Side-chain choices in a minibinder for a Polaribacter DUF1569 protein

How can a small helical protein cover exposed aromatic rings, many of them on loops, while also accommodating the lysines and arginines beside them? That was the chemical problem posed by this site on a DUF1569 domain-containing protein from Polaribacter.

The target sequence was: MTKFNQLRKPIISWVDFLNFDEVRAKLSTLKVDNAPVFGKMNSQQMIEHLSAVTQIANGNWKVDAFVSDDKMARRRPFLNTENELQMGFKASFLSEEPNDLKFTSIDAAIDDLINQIQVFVKVFTDDKNRIIVHPFFGELDFDYWKKFQVKHFTHHFKQFGLV

The starting binder, with 78 residues in four helices, was: MTEEEKKEVLERFNKRLKKEYDKLTPSQQKLFKEFVKMADFMLSEDAVRTYIDMVNLSPDEAIDDKLEDVAYFIKKNE

A model of the two together, with the target as the first chain:
Amino acid sequence: MTKFNQLRKPIISWVDFLNFDEVRAKLSTLKVDNAPVFGKMNSQQMIEHLSAVTQIANGNWKVDAFVSDDKMARRRPFLNTENELQMGFKASFLSEEPNDLKFTSIDAAIDDLINQIQVFVKVFTDDKNRIIVHPFFGELDFDYWKKFQVKHFTHHFKQFGLV
Amino acid sequence: MTEEEKKEVLERFNKRLKKEYDKLTPSQQKLFKEFVKMADFMLSEDAVRTYIDMVNLSPDEAIDDKLEDVAYFIKKNE
Repeated sequence: MTKFNQLRKPIISWVDFLNFDEVRAKLSTLKVDNAPVFGKMNSQQMIEHLSAVTQIANGNWKVDAFVSDDKMARRRPFLNTENELQMGFKASFLSEEPNDLKFTSIDAAIDDLINQIQVFVKVFTDDKNRIIVHPFFGELDFDYWKKFQVKHFTHHFKQFGLV
Repeated sequence: MTEEEKKEVLERFNKRLKKEYDKLTPSQQKLFKEFVKMADFMLSEDAVRTYIDMVNLSPDEAIDDKLEDVAYFIKKNE
């Protein structure tokens, strides 16, 4: 009985990052000094991180692959699973500092994030064959970038208790 | 995977990461930190399980695979 319960997966509340009203509404509940459940970013640093990754997704920030081609190809099918991206590893021996803030307010950071998502949608709507490189998953089309972004937004929304 | 098994795998991973990090030059250590920031969603206790599922590897193979990623990134960008 107890072993069977230990095999049950939790129900995941996936974030629809393309629902701009819901994304804005959820993020607008945050104050800069809200403590994250995990990691070291404050809430505005997290929002600016989502924007930076969305700028990779929309082609405004071009990056090369961080890993070899064969590893990216082997890993890409994960994006089609119902598994979450989990909190990354903690290199306990490193004192890591989050990136400096770009915007003067959290509201400005939210506005930028929504704009970057809109650019992401437009880039792929204007060219349905567009491919943009993800540093760990490789060449992704629109469907695969959307799958990644759902997992990525869900991960960081959980970081601040928004889902 | 039990909570104790997850902790043990993460402890081994951090020990091996530090060993490799300590061998690096300061410029390579900067690249190591950049890689870790980008990869930080992959290797907590639950991330170890997700990573194993993602690449169909044992815990020790997943650690090796991740360390190879770090080495590849550093070599490519130094």

All structures and effects on binding were computed, with nothing measured in the laboratory. Each mutant was built on, and compared with, the best design up to that point, which we will call the template.

1. Val36Leu and Leu43Phe, both in the binder's second helix, were together predicted to weaken binding. Val36 had rested against the target's Phe89, whereas leucine only grazed the target's Ala91 and Leu94. Position 43 kept its main-chain hydrogen bond to Phe89, but binder Lys66 lost contact with that ring. Poorer packing around Phe89 may have been the cost, though neither mutation could be blamed alone.

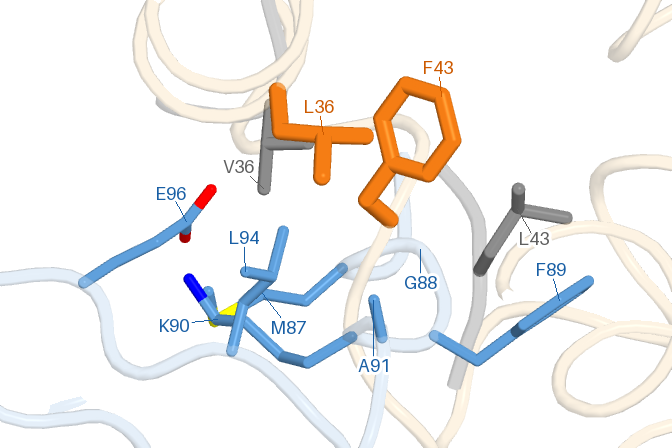
Leu43Phe and Val36Leu near target residues Met87 to Ala91, Leu94 and Glu96, with old side chains gray, new ones orange and the target blue. Dashes in these pictures mark polar contacts in a single prediction; some don't hold up in repeat predictions, and the text doesn't count them.

2. With Lys18Glu in the first helix and Lys76Asn in the fourth, the modelled interface deteriorated. Glutamate still lay against the target's Phe93, but asparagine lost the hydrogen bond that Lys76 had made to the backbone of target Ala65, plausibly for lack of reach. The charge reversal could also have contributed. The starting design remained the template.

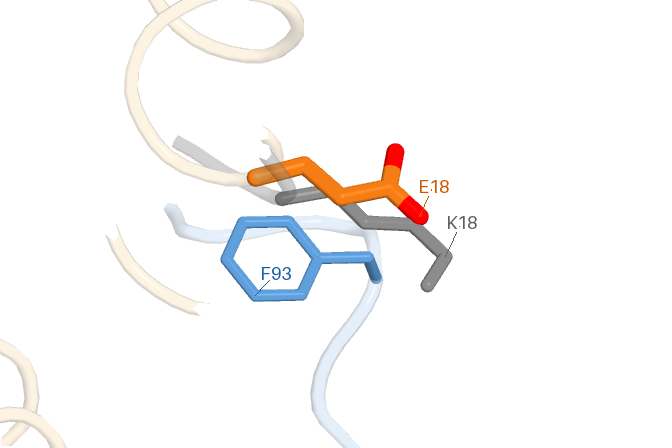
Lys18Glu beside the target's Phe93.

3. Asp46Gly, in the loop between the second and third helices, was predicted to strengthen binding greatly. Aspartate had leaned on the target's Gln86, while glycine merely brushed the target's Gly88 and Phe89, and binder Arg49 took over the Gln86 contact. Glycine allows backbone angles that other residues resist, so it may have let the loop settle more comfortably, and removing a charge may also have helped. This mutant became the template.

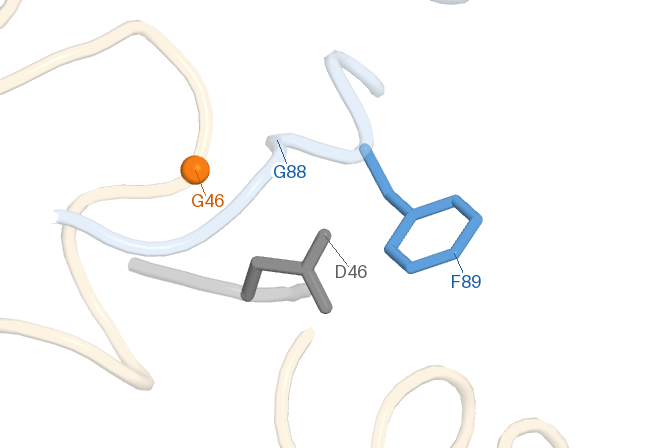
Asp46Gly near target Gly88 and Phe89, with the old binder superimposed on the new pose.

4. The modelled interface improved with Ser44Gly in the same loop and Arg49Leu in the third helix. In the template, Ser44 had packed against the target's His155, which glycine scarcely reached. Leucine kept arginine's contact with target Gln86, and binder Lys6 gained a hydrogen bond to that glutamine. Either a freer loop or a more compact neighbour for Gln86 could explain the gain. Both mutations were carried forward.

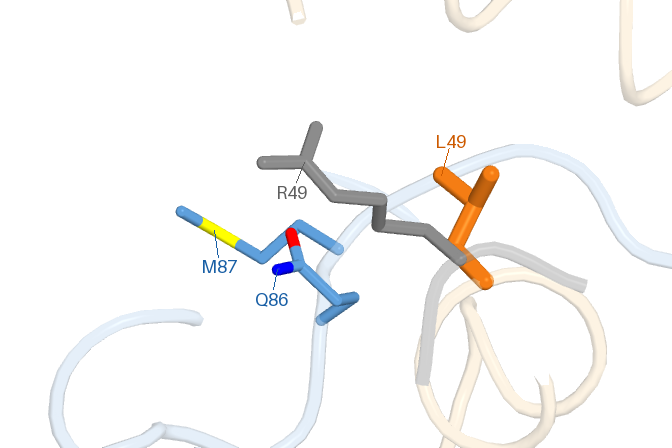
Arg49Leu with the target's Gln86 and Met87.

5. Phe35Tyr in the second helix and Leu49Phe in the third left predicted binding about the same. Tyrosine stayed against the target's Phe66 and Phe136 but gave up its Val67, while phenylalanine at 49 reached target Phe89 as well as Gln86. The effects may have cancelled, or both may have been small. Neither mutation was kept.

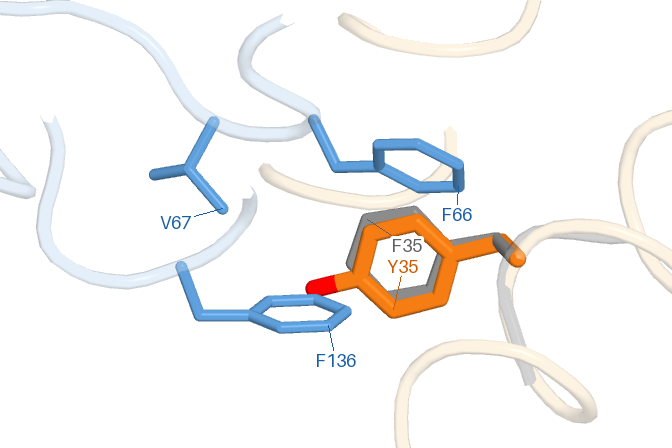
Phe35Tyr among target Phe66, Val67 and Phe136.

6. Pairing Met38Leu in the second helix with Leu49Phe was predicted to weaken binding. Methionine had spanned the target's Phe66, Pro135 and Phe136, of which leucine retained only Phe66. The hydrogen bond from binder Lys6 to target Gln86 also disappeared. Because Leu49Phe had been tolerated in the previous pair, suspicion fell on the shorter, branched residue at 38, although this mutant did not isolate it.

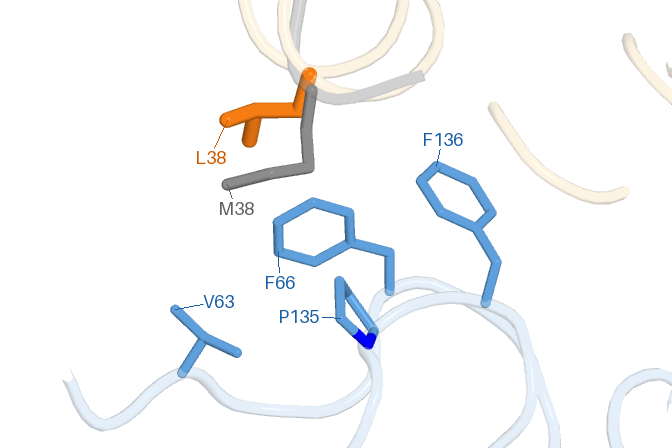
Met38Leu facing target Val63, Phe66, Pro135 and Phe136.

7. Thr50Lys, in the third helix, made the modelled interface deteriorate. Threonine had done two jobs, packing against the target's Phe78 and Leu85 and hydrogen bonding to the backbone of its Gln86. Lysine did neither and simply lay against Gln86, which lost its contacts with binder Lys6 and Leu49. A long, charged chain apparently could not replace a compact residue offering both a methyl and a hydroxyl.

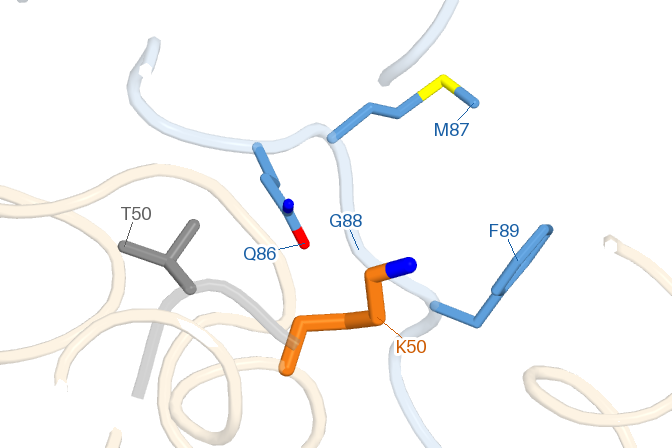
Thr50Lys near target Gln86 to Phe89, with the old binder overlaid on the new pose.

8. Binding was predicted to weaken with Leu10Pro in the first helix and Met54Val in the third. Proline kept little of leucine's contact with target Phe89. Methionine had touched the target's Arg75, Phe78 and Phe137, while valine reached only Phe78. Proline tends to disrupt helices and valine covers less surface, so either could have been responsible.

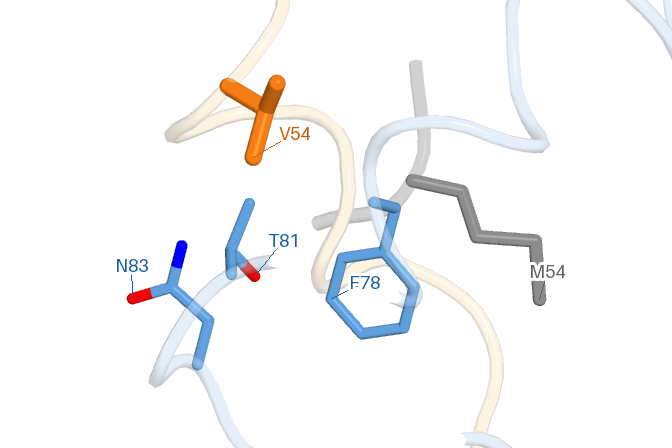
Met54Val with target Phe78, Thr81 and Asn83, the old binder being overlaid on the new pose.

9. The modelled interface deteriorated sharply with Leu17Phe in the first helix. Leucine had touched the target's Phe93, and the new ring touched both Phe93 and Leu94. Elsewhere, however, binder Lys37 lost its salt bridge to target Glu96, and binder Tyr51 its hydrogen bond to target Arg75. The extra bulk may have shifted the fit, paying for a local contact with more distant ones.

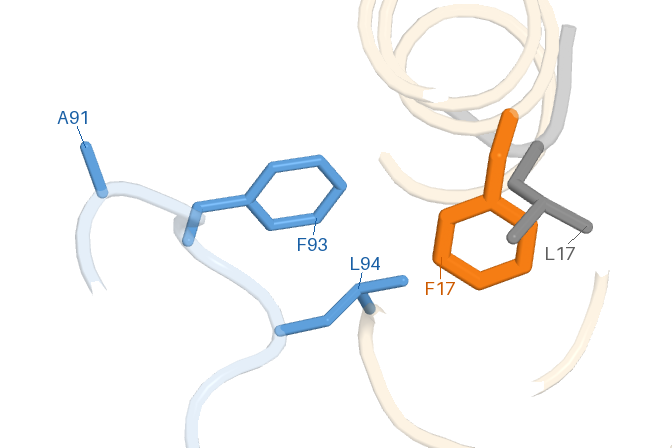
Leu17Phe beside target Ala91, Phe93 and Leu94.

10. Val36Ile, in the second helix, was predicted to strengthen binding. Valine in this template packed against the target's Leu94, and so did isoleucine. The new contacts lay elsewhere, between binder Glu45 and target Gly88 and Phe89, and between binder Asp53 and target Asn83. Isoleucine adds a carbon while keeping valine's branch near the backbone, which may have refined the fit. Leucine lacks that branch, but had been tried only in a pair on another template. Val36Ile was carried forward.

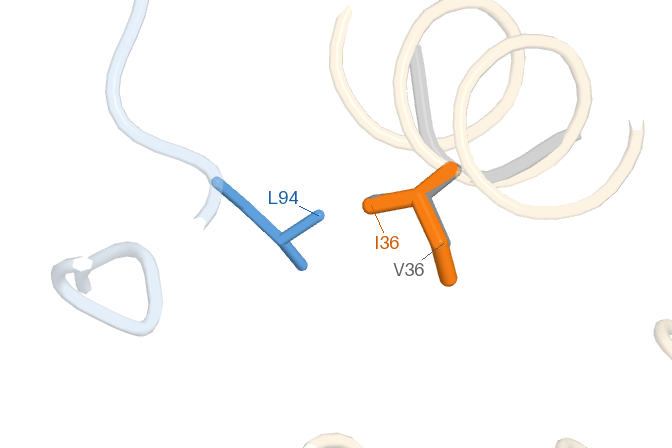
Val36Ile next to the target's Leu94.

11. Met42Phe in the second helix, with Glu45Leu in the following loop, was predicted to weaken binding severely. Phenylalanine met the same target residues as methionine: Val53, Ile56, His134, Pro135, Phe136 and Phe148. Leucine kept target Phe89 but lost glutamate's contacts with Gly88 and Lys90. A rigid ring may have fitted the pocket poorly, and an acid near Lys90 may have been useful, but the two effects were not separated.

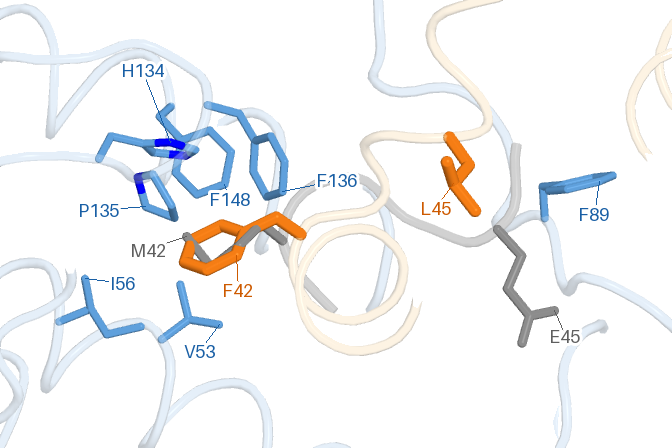
Met42Phe and Glu45Leu with target Val53, Ile56, Phe89, His134 to Phe136 and Phe148.

12. Val55Gln, in the third helix, left the modelled interface essentially level with the template. Valine had hardly reached the target's Arg75, and glutamine packed against it. That added contact was apparently worth little, and valine stayed.

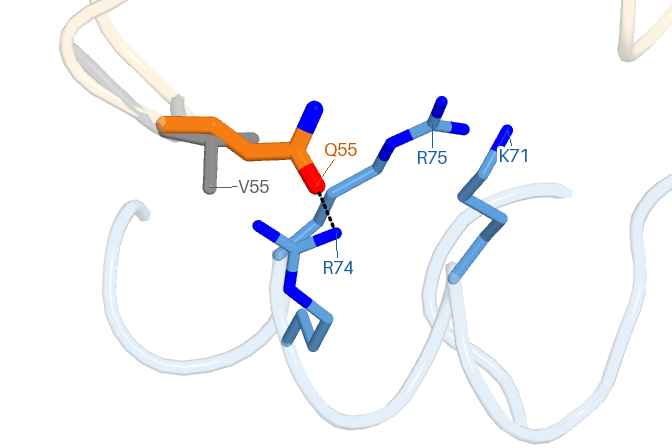
Val55Gln near target Lys71, Arg74 and Arg75.

13. With Met42Trp alone, the modelled interface deteriorated. Tryptophan retained all of methionine's pocket partners and added the target's Trp145. Meanwhile, binder Lys7 and Glu11 lost target Phe89, and binder Leu10 lost target Gly88. Accommodating the large ring may have pulled the first helix away from that loop. As with the mutant containing Phe42, the result suggested that this pocket preferred a flexible chain.

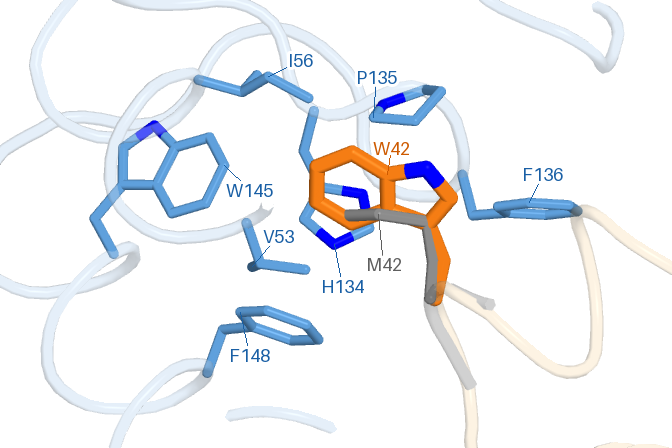
Met42Trp among target Val53, Ile56, His134 to Phe136, Trp145 and Phe148.

14. Lys37Arg, in the second helix, made no appreciable difference to predicted binding. Both residues formed a salt bridge with the target's Glu96, so either positive group seemed adequate. The template kept lysine.

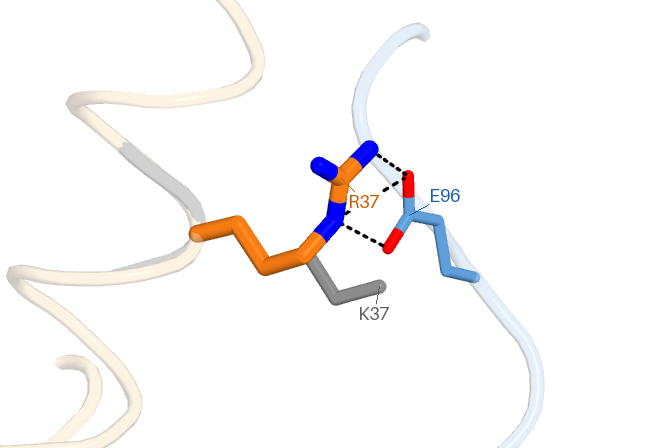
Lys37Arg opposite the target's Glu96.

15. Met38Leu with Val55Trp made the modelled interface deteriorate greatly. This time leucine preserved methionine's contacts with target Phe66, Pro135 and Phe136. Tryptophan spread across the target's Lys71, Arg74 and Arg75, where valine had only skimmed Arg75. These contacts did not explain the loss. Leucine may have fitted less well, or tryptophan may have crowded the charged patch.

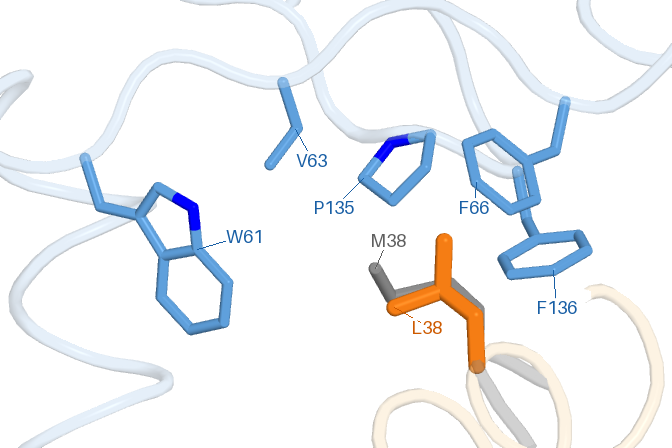
Met38Leu with target Trp61, Val63, Phe66, Pro135 and Phe136.

16. Met38Glu on its own was predicted to weaken binding. Glutamate still touched the target's Phe66 and Phe136 but lost Pro135. Placing a carboxylate among nonpolar rings generally costs hydration, which probably added to the poorer packing. Together with both leucine-containing mutants, this pointed to a need for a long, unbranched, nonpolar chain at 38.

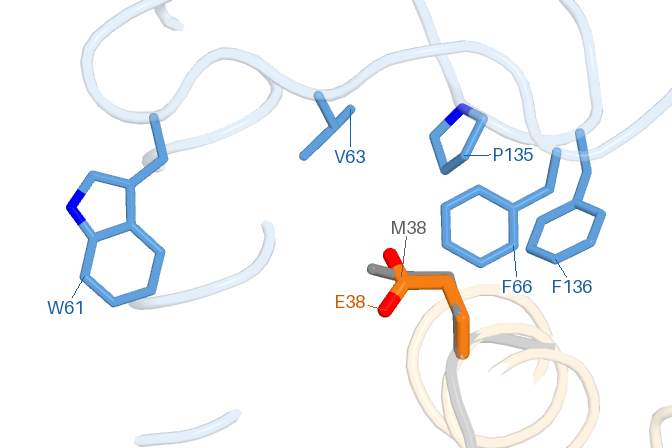
Met38Glu with target Trp61, Val63, Phe66, Pro135 and Phe136.

17. Predicted binding held steady with Leu10Gln in the first helix. Leucine had rested on the target's Gly88 and Phe89, while glutamine packed against Phe89 and hydrogen bonded to its backbone. The polar contact may have offset the lost packing, and the template was unchanged.

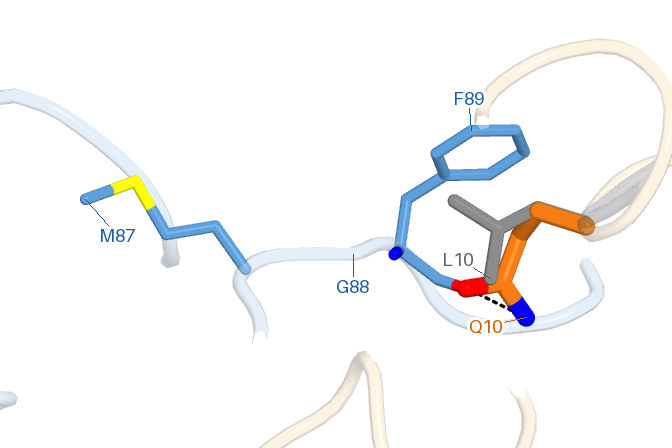
Leu10Gln beside target Met87, Gly88 and Phe89.

The best design overall was mutant 10, which carried Val36Ile, Ser44Gly, Asp46Gly and Arg49Leu. Its interface was modelled with confidence, and it was predicted to bind far more strongly than the starting design.

Its sequence was: MTEEEKKEVLERFNKRLKKEYDKLTPSQQKLFKEFIKMADFMLGEGAVLTYIDMVNLSPDEAIDDKLEDVAYFIKKNE

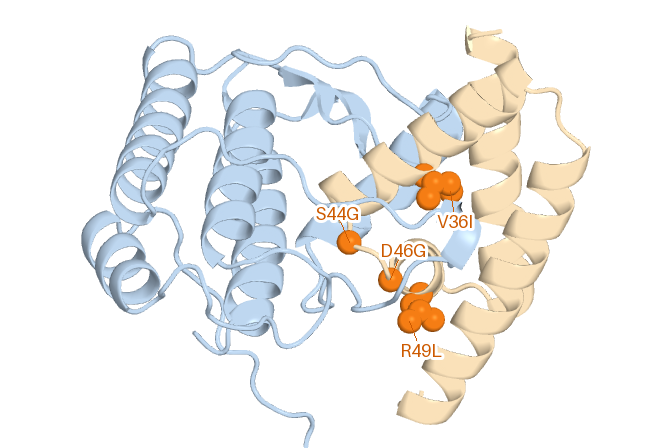
The whole final complex, with the target pale blue, the binder pale orange and side chains that differ from the start as orange spheres.

So what did this target want from a binder? The predictions favored a nonpolar face on the second helix, with flexible Met42 in the pocket around target Val53, Ile56 and Phe148, Met38 and an aromatic residue at 35 against target Phe66 and Phe136, and Ile36 against target Leu94. Near the target's Gln86 loop they favored small residues, most clearly Gly46, along with Thr50. The binder's Gly44 and Leu49 were supported only as a pair.

Around that core, the preferred model matched charges. Binder Asp65, Glu68 and Asp69 faced the target's Lys71 and Arg75 patch, binder Asp40 paired with target Lys90, and either lysine or arginine at 37 served target Glu96, although those binder acids were never varied. The predictions argued against aromatic bulk at binder positions 17 and 42, an acid at 38 and lysine at 50. Less certainly, because they came in pairs, they also disfavored proline at 10, leucine at 38 or 45, valine at 54 and tryptophan at 55. Above all, they favored side chains that suited the available space, since touching more of the target often brought no gain.